# Design review of an antibody Fv against a Nif11 domain-containing protein

The target was a bacterial Nif11 domain-containing protein, or possibly one domain of it.

Target sequence: MLIQEILTKTGESTQSIVREHLMLQGFAKQSRYQAECALFEKKYGCTLDQFKQQLSVKEQENFVAEDDLLDWEYASAALEWWNDCLKSLRHVA

Starting Fv: VH: EVQLVESGGGLVQPGGSLRLSCAASGFTFDNYRMHWVRQAPGKGLEWVSAISRYSRFIYYADSVKGRFTISRDNSKNTLYLQMNSLRAEDTAVYYCARAPKHFGSSSAAMDVWGQGTLVTVSS VL: DIQMTQSPSSLSASVGDRVTITCQASQDVGSNVNWYQQKPGKAPKLLIYDASTLHTGVPSRFSGSGSGTDFTFTISSLQPEDIATYYCQQNLYAPVTFGQGTKVEIK

Co-folded model of the target and the binder:
């Protein structure tokens, strides 16, 4: 049975199936990156912007904090991106 | 197979320049901090420089600051060391090494090294 | 800068002997000390990371301990293939620093 025959029998459109898949992925990604950002906030006791400020003025550079900064920045940017994706997917009808 | 291969070493006069390359394969280059470490003939290991993921943080040993420039091209999986104003004391085998990011409080060791490339600075 | 003072600078021991090398950091590095083996004409090889964790494929006769400023590397039973120079390293803070090395030979 071809995928197209399955779609015809179920009454599903390709766009609807893709949208639902992306929304499920988006919610999972949103949850993951939100938790990661929260983990860093708990570890350092500050916001990302405050953490950046602290590292820019430190006299002795710490490789652990630098790696955490890079991971935190990535998670924050990824969270924002998936939030925007979810907004867009909600407006596709 | 995880591999690092240095190239670009050779004989150069004092005040001259060389550019070293380190070609990476078998791993996701972008996820690693990269280092240059050198060893003068008959001497111990001396760290030279490091560059973080995405070139965000760059460090030099005091002995090379202002003369050496580390860079990376993640699209080519290659690490570079531009060496200018070379001196006799820069004569060494130069190694590149990768280090995984520090994860939590764990140390990120230089777990893979290249074979080294010899730089000789002599009249 | 963090100084890594390694001791002894060289040693000679018999096959089967217990060998101990120490490394002292000039300030607290937590457990961020690694140990490397270098045989003549070869690149260094990671043996131990995080002060005490054995790298994959490294024989169990190698071990490490310590935290803070005082670190110890041990070969429980020296083998002929262990002839090499051994280096400690801290890599918590830039600049990354190595000990001066310990040359291990067989009597």
């Amino acid at each position: 049975m071809l995928i197209q025959e399955i779609l015809t029998k179920t009454g599903e459109s390709t766009q609807s199936i893709v949208r639902e898949h992306l929304m499920l992925q988006g919610f999972a990604k949103q949850s993951r990156y939100q938790a990661e950002c929260a983990l860093f906030e708990k570890k350092y006791g500050c916001t990302l912007d405050q953490f950046k400020q602290q590292l820019s003025v430190k006299e002795q550079e710490n490789f652990v904090a630098e790696d955490d900064l890079l991971d935190w920045e990535y998670a924050s940017a990824a969270l924002e991106w998936w939030n925007d994706c979810l907004k867009s997917l909600r407006h596709v009808a | 197979e995880v591999q690092l291969v240095e190239s670009g070493g050779g004989l150069v006069q004092p005040g001259g320049s060389l550019r070293l390359s380190c070609a990476a394969s078998g791993f996701t280059f972008d996820n690693y901090r990269m280092h240059w470490v050198r060893q003068a003939p008959g001497k111990g290991l001396e760290w030279v420089s490091a560059i973080s993921r995405y070139s965000r943080f760059i460090y030099y040993a005091d002995s090379v600051k202002g003369r050496f420039t580390i860079s990376r091209d993640n699209s080519k999986n290659t690490l570079y060391l531009q060496m200018n104003s070379l001196r006799a004391e820069d004569t060494a085998v130069y190694y590149c090494a990768r280090a995984p990011k520090h994860f939590g409080s764990s140390s990120a060791a230089m777990d893979v090294w290249g074979q080294g490339t010899l730089v000789t600075v002599s009249s | 800068d963090i100084q890594m003072t390694q001791s002894p600078s060289s040693l000679s021991a018999s096959v089967g002997d217990r060998v101990t090398i120490t490394c002292q950091a000039s300030q607290d590095v937590g457990s961020n000390v690694n140990w490397y083996q270098q045989k003549p004409g070869k690149a260094p090889k990671l043996l131990i990371y995080d002060a005490s964790t054995l790298h994959t494929g490294v024989p169990s006769r190698f071990s490490g301990s310590g935290s803070g400023t005082d670190f110890t590397f041990t070969i429980s039973s020296l083998q002929p293939e262990d002839i090499a120079t051994y280096y400690c390293q801290q890599n918590l803070y830039a600049p990354v620093t190595f000990g001066q090395g310990t040359k291990v030979e067989i009597k």

Every structure and outcome described here was computed, and none comes from a binding experiment or other measurement.

## CDR-H3 and position 59 of CDR-H2

The first variant, H:G104K, left predicted affinity about where it was in the starting design. (H: and L: mark the binder's heavy and light chains, target residues have no prefix, and each chain is numbered sequentially.) In CDR-H3, H:Gly104 had only grazed Lys43 and Val64, and the lysine that replaced it found no lasting partner on the target. A long, charged side chain that reaches nothing probably has little to contribute. The starting design remained the current lead.

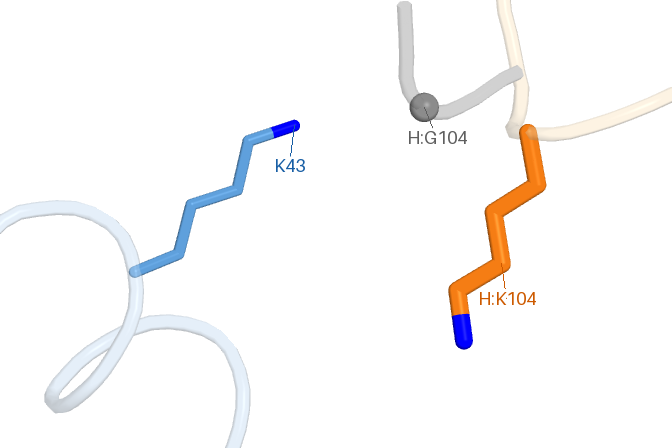
The H:G104K site beside target Lys43, with the old residue in gray, the new side chain in orange and the target residue in blue. Here and below, any dashes link polar atoms that lie close in one sampled model; the text goes by what most predictions agree on, which may be fewer bonds.

With H:Y59W in CDR-H2, the Fv was predicted to bind worse. H:Tyr59 had rested against Glu61, Phe63 and Glu66 and formed a hydrogen bond to Glu66. The tryptophan variant could not be placed on the target with confidence, so its contacts were unknown. Tryptophan is bulkier and lacks the tyrosine hydroxyl, and either difference could have disturbed a site that combined ring packing with a polar bond. The tyrosine was kept.

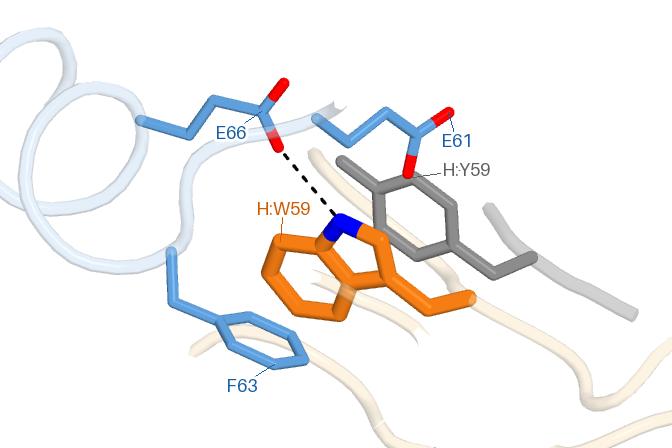
H:Y59W with target residues Glu61, Phe63 and Glu66.

The CDR-H3 mutations H:P100Y/H:S106D/H:A108T together increased predicted affinity. None of the original residues had held a steady contact with the target. Afterwards H:Asp106 formed a salt bridge with Lys43, H:Thr108 lightly brushed Asp67, and H:Tyr100 stayed out of contact. Nearby, H:Lys101 switched its salt bridge from Asp71 to Asp68 and H:His35 came to lie against Phe63, while H:Arg53 lost its salt bridge to Asp67 and H:His102 its packing against Val64.

Pairing a carboxylate with Lys43, a positive charge on a largely acidic surface, was the most visible explanation. However, replacing a proline can also reshape a loop, and no mutation was tested alone, so the credit belonged to the set. This variant became the current lead.

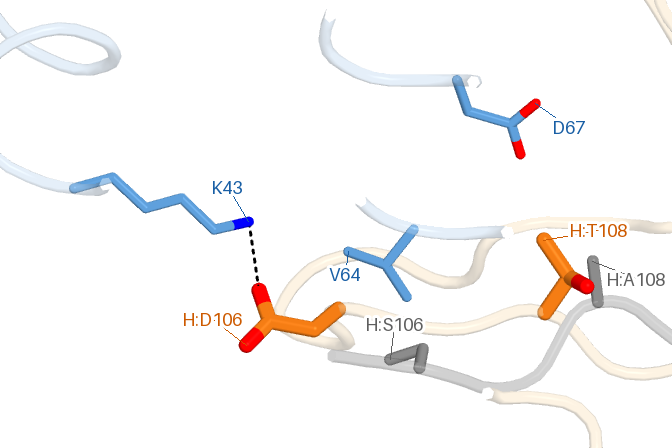
H:S106D and H:A108T with target residues Lys43, Val64 and Asp67.

## The acidic helix and the surroundings of Phe63

The next variant, H:R53L/H:R56Y/H:D106Y, was predicted to bind far worse than the current lead. In CDR-H2, H:Arg53 had paired with Asp71 and hydrogen-bonded to the backbone of Asp67, H:Arg56 had paired with Glu73, and both had leaned on Leu70. In CDR-H3, H:Asp106 had held Lys43. The replacements were all uncharged, and no reliable binding geometry emerged. Removing these charge pairs at once was a plausible cause, although the share of each mutation could not be separated. The set was dropped.

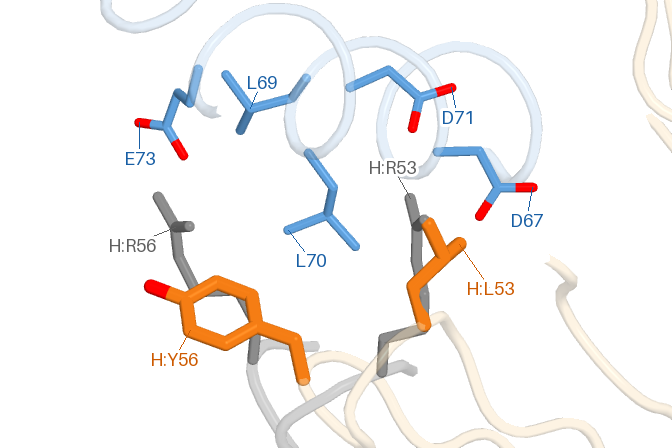
H:R53L and H:R56Y with target residues Asp67, Leu69, Leu70, Asp71 and Glu73.

H:R53K on its own made no appreciable difference to predicted affinity. Lysine preserved the contact with Leu70 and the salt bridge with Asp71, but not the hydrogen bond to the Asp67 backbone. That bond therefore seemed dispensable as long as the side chain offered what arginine and lysine share: a hydrocarbon stem to lie along the leucine and a positive tip to meet the aspartate. The current lead kept its arginine.

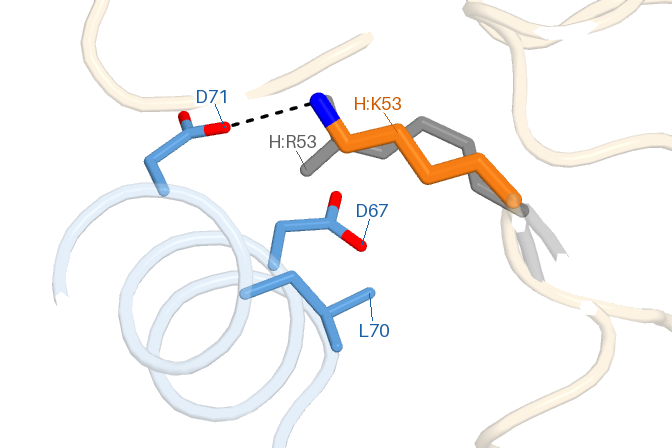
H:R53K with target residues Asp67, Leu70 and Asp71.

In CDR-L3, L:N91L was computed to be favorable. The polar L:Asn91 had only skimmed Phe63, whereas leucine packed against it. A nonpolar side chain suits a phenyl ring better than an amide does, and the leucine probably filled out a pocket already lined by residues such as H:Tyr59, L:Ala94 and L:Val96. Because it was the only mutation, the gain could be assigned to it. L:Leu91 was carried forward in the current lead.

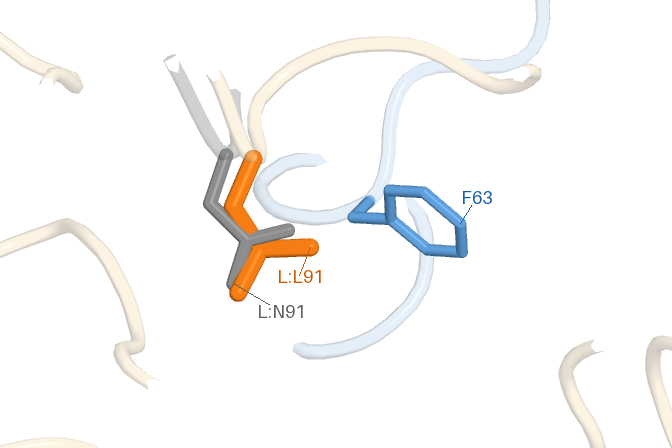
L:N91L beside target Phe63.

Reversing a CDR-H2 charge with H:R56E left the modelled interface about as good as before. The arginine's salt bridge to Glu73 disappeared, and its packing against Leu70 dwindled to a glancing contact. H:Phe57 also slipped off Leu70 and L:Tyr93 off Gln60, while L:Ala94 gained packing against Glu61. That an acid was tolerated here suggested that the Glu73 pair was worth little, as is common for salt bridges exposed to water. The mutation was not adopted.

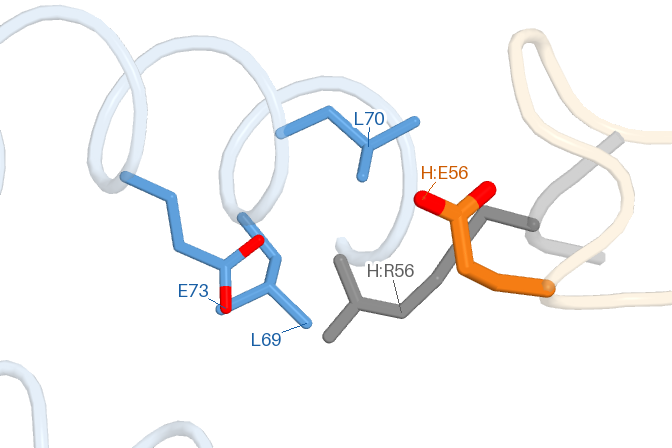
H:R56E with target residues Leu69, Leu70 and Glu73.

The CDR-H3 variant H:H102Y was predicted to bind about as well as the current lead. H:His102 had touched Val64 and Asp67 in the starting design, but by this stage it had no persistent contact, and tyrosine made none either. The larger ring apparently had nothing to engage, and histidine stayed.

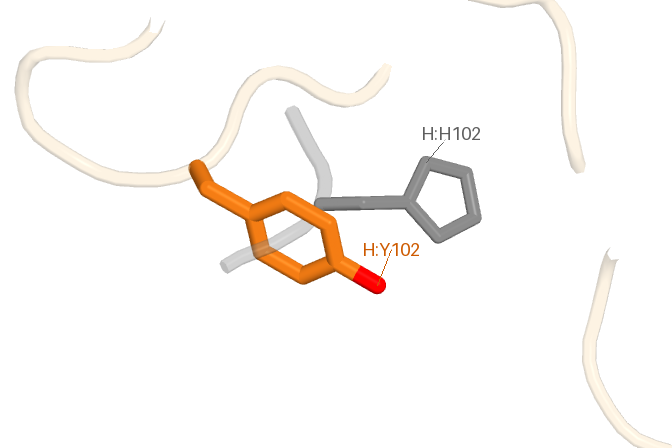
H:H102Y, with the earlier binder overlaid on the new pose and no target residue near enough to be drawn.

For H:R53Y/L:L91Y/L:Y93S, spanning CDR-H2 and CDR-L3, predicted affinity was much lower. H:Tyr53 still lay against Leu70, but it exchanged the Asp71 salt bridge for a hydrogen bond and no longer bonded to the Asp67 backbone. L:Tyr91 hardly reached Phe63, and L:Ser93 gave up the tyrosine's packing against Gln60 and Asn62 for faint contacts with Glu61 and Phe63. L:Leu92 also lost Val64, and L:Ala94 lost its backbone hydrogen bond to Glu61.

A new salt bridge from H:Arg33 to Glu66 and a contact between H:Phe103 and Leu39 did not compensate. A loosened CDR-L3 and the missing charge at H:53 may both have contributed. The current lead was unchanged.

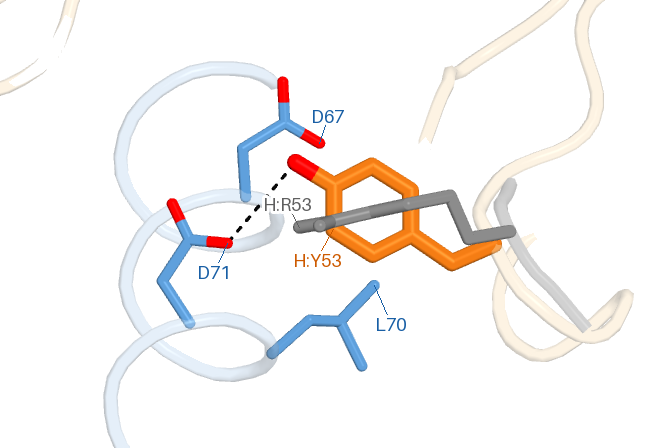
H:R53Y with target residues Asp67, Leu70 and Asp71.

With H:Y59R/L:L91G/L:A94I, the modelled interface deteriorated sharply. Some of the new contacts looked reasonable: H:Arg59 touched Phe63, paired with Glu66 and hydrogen-bonded to the Gln60 backbone, while L:Ile94 kept the backbone bond to Glu61 and packed against Glu61 and Phe63. L:Leu92 gained contact with Asn62. On the other hand, L:Gly91 had almost no contact with Phe63, L:Tyr93 came away from Gln60 and Asn62, and H:Lys101 lost its salt bridge to Asp68.

Taking both a tyrosine ring and a leucine from around Phe63 may have cost more than the new contacts returned, though the individual effects were not resolved. None of these mutations was retained.

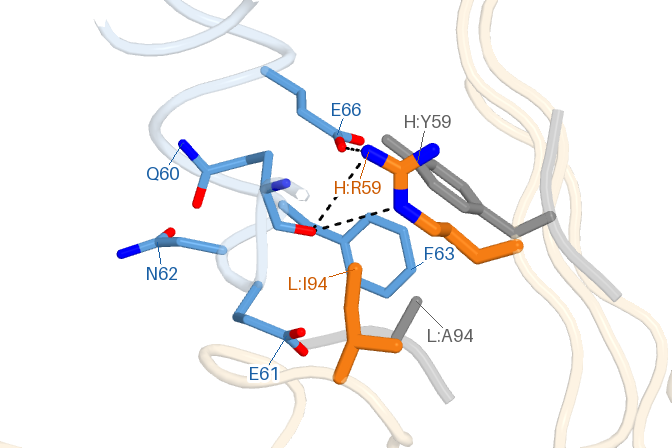
H:Y59R and L:A94I with target residues Gln60, Glu61, Asn62, Phe63 and Glu66.

## The CDR-H3 tip and the surrounding loops

The single mutation H:S105G raised predicted affinity. H:Ser105, in CDR-H3, had made no stable contact, whereas the backbone of H:Gly105 hydrogen-bonded to Lys43. Glycine can adopt backbone angles that are strained for other residues, which probably let the loop turn a carbonyl toward the lysine. In the resulting model, Lys43 was also held by the backbone of H:Gly104 and the side chain of H:Asp106. This variant took over as the current lead.

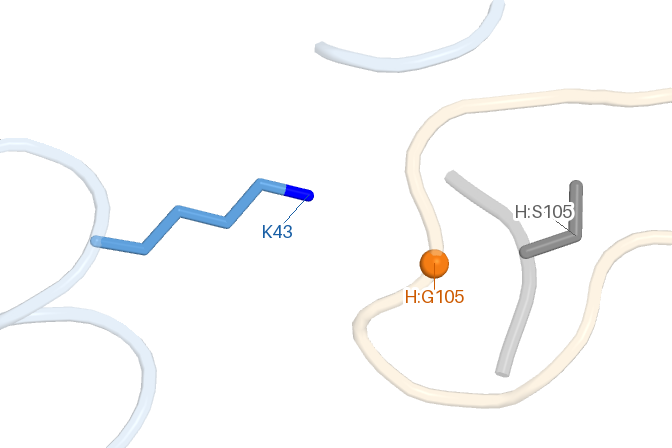
H:S105G beside target Lys43, with the earlier binder overlaid on the new pose.

H:Y54F, in CDR-H2, was computed to be roughly neutral. The tyrosine had just reached Tyr74, and phenylalanine had no consistent contact at all. Elsewhere, L:Leu92 picked up packing against Asn62. The hydroxyl seemed to matter little at this marginal position, and the current lead kept H:Tyr54.

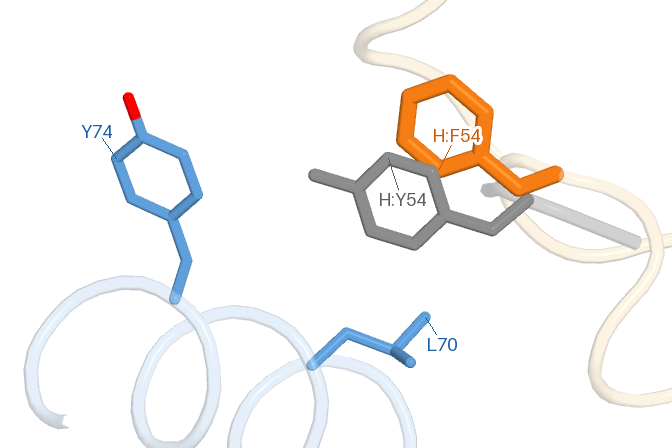
H:Y54F with target residues Leu70 and Tyr74.

When H:F103L/H:D106G/H:T108R was introduced into CDR-H3, predicted affinity decreased greatly. H:Phe103 had nestled against Glu36, Phe40 and Asp71. Leucine lay instead against Asp71 and Tyr74, with a backbone hydrogen bond to Asp71. H:Gly106 lost the Lys43 salt bridge. H:Arg108, replacing a threonine that had only brushed Val64, packed against that valine and paired with Asp67 and Asp68, but it also brought a positive charge close to Lys43.

The changes spread further: H:Tyr100 gained contacts with Asp67 and Asp71, and H:His102 with Asp67, while H:Arg53 lost Leu70 and Asp71 and H:Lys101 lost Val64. The loop appeared to have shifted toward the acidic helix at the expense of established contacts, although no single mutation could be blamed. The variant was set aside.

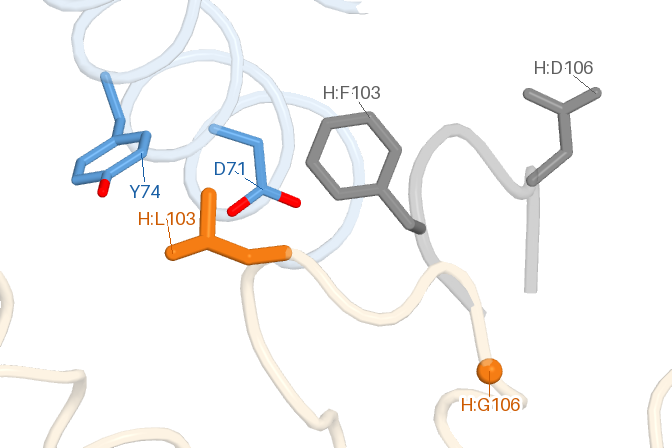
H:F103L and H:D106G with target residues Asp71 and Tyr74, the earlier binder being overlaid on the new pose.

The combination H:G104P/H:D106L/L:Y93H was computed to be strongly unfavorable. Proline lost the backbone hydrogen bond that H:Gly104 had made to Lys43, and H:Leu106 could touch that lysine but not pair with its charge. In CDR-L3, L:His93 preserved the packing against Gln60 and Asn62 and added a hydrogen bond to the Glu61 backbone. H:Lys101 gained a salt bridge to Asp71 but left Val64, H:Phe103 traded Asp71 for Leu39, and H:Phe57 lost Leu69.

Since histidine kept the tyrosine's contacts, the weakened hold on Lys43 was the likelier cause, but this was not isolated. The current lead stood.

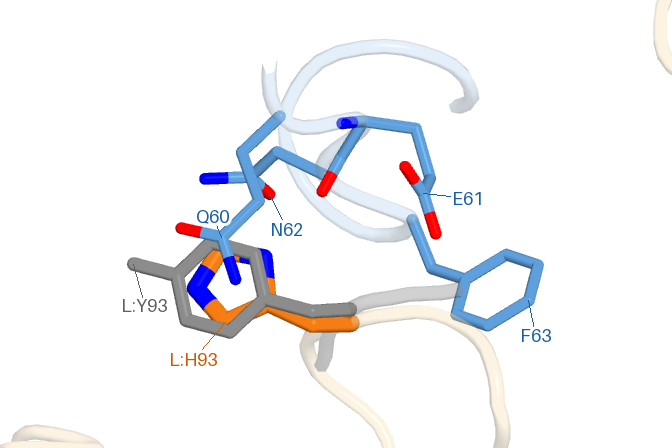
L:Y93H with target residues Gln60, Glu61, Asn62 and Phe63.

The variant H:R33F/H:K101G/H:G104D had far lower predicted affinity than the current lead. In CDR-H1, H:Arg33 had lain against Phe63 and paired with Asp67. In CDR-H3, H:Lys101 had covered Val64 and Asp67 and paired with Asp68, and H:Gly104 had bonded to Lys43. The variant's placement was too uncertain for new contacts to be read. Removing positive charges and adding a negative one would be expected to suit this acidic surface poorly, and moving a glycine within the loop may also have changed its shape. These mutations were not kept.

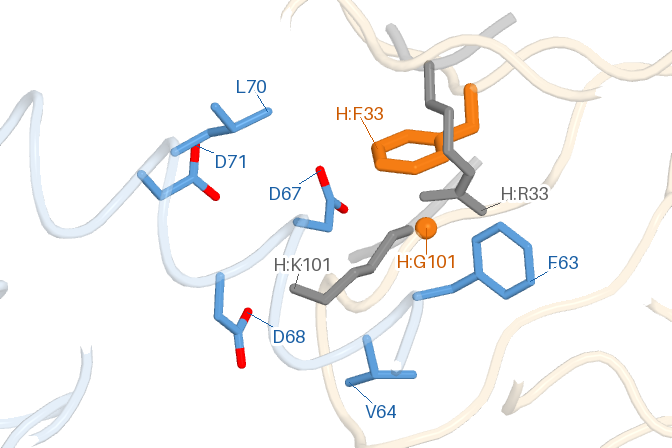
H:R33F and H:K101G with target residues Phe63, Val64, Asp67, Asp68, Leu70 and Asp71.

## The interface as a whole

The best design carried H:P100Y/H:S105G/H:S106D/H:A108T/L:N91L. It was predicted to bind far better than the starting Fv, and its interface was modelled with moderate confidence.

Final Fv: VH: EVQLVESGGGLVQPGGSLRLSCAASGFTFDNYRMHWVRQAPGKGLEWVSAISRYSRFIYYADSVKGRFTISRDNSKNTLYLQMNSLRAEDTAVYYCARAYKHFGGDSTAMDVWGQGTLVTVSS VL: DIQMTQSPSSLSASVGDRVTITCQASQDVGSNVNWYQQKPGKAPKLLIYDASTLHTGVPSRFSGSGSGTDFTFTISSLQPEDIATYYCQQLLYAPVTFGQGTKVEIK

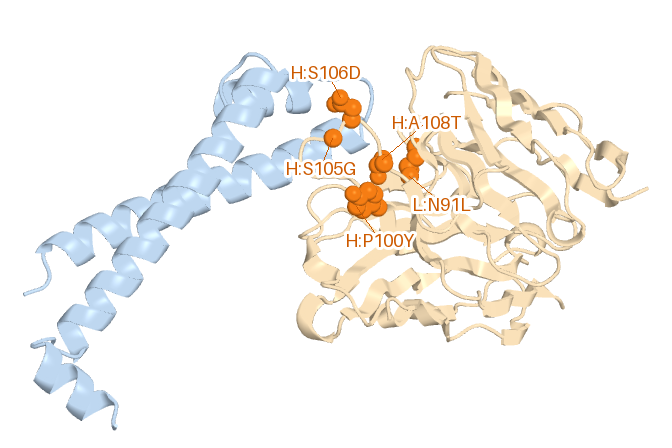
The whole final complex, with the target in pale blue, the binder in pale orange and the side chains that differ from the start as orange spheres.

The predictions favored a binder that enclosed Phe63, with leucine at L:91 and tyrosine at H:59, supported by H:Arg33, H:His35, H:Ala50, L:Ala94 and L:Val96. Beside that pocket, L:Leu92 and L:Ala94 bonded backbone to backbone with Phe63 and Glu61, and a ring at L:93 covered Gln60 and Asn62.

Along the acidic helix, they favored long, positive side chains that could both pack and pair: H:Arg33 at Asp67, H:Lys101 at Asp68, and arginine or lysine at H:53 for Leu70 and Asp71. The rings of H:Phe57 and H:Phe103 added packing against Leu69 and Leu70 and against Phe40, respectively. At Lys43, the preferred arrangement was a flexible backbone at H:104 and H:105 followed by aspartate at H:106. Single mutations directly supported H:Tyr59, L:Leu91 and H:Gly105, whereas the case for the charges rested on combined changes.

The predictions argued against tryptophan at H:59, and against combinations that stripped the positive charges facing the aspartates, opened the Phe63 pocket or took away the partners of Lys43. The substitutions tried singly at H:54, H:56 and H:102 changed little, so those positions appeared to leave the most freedom.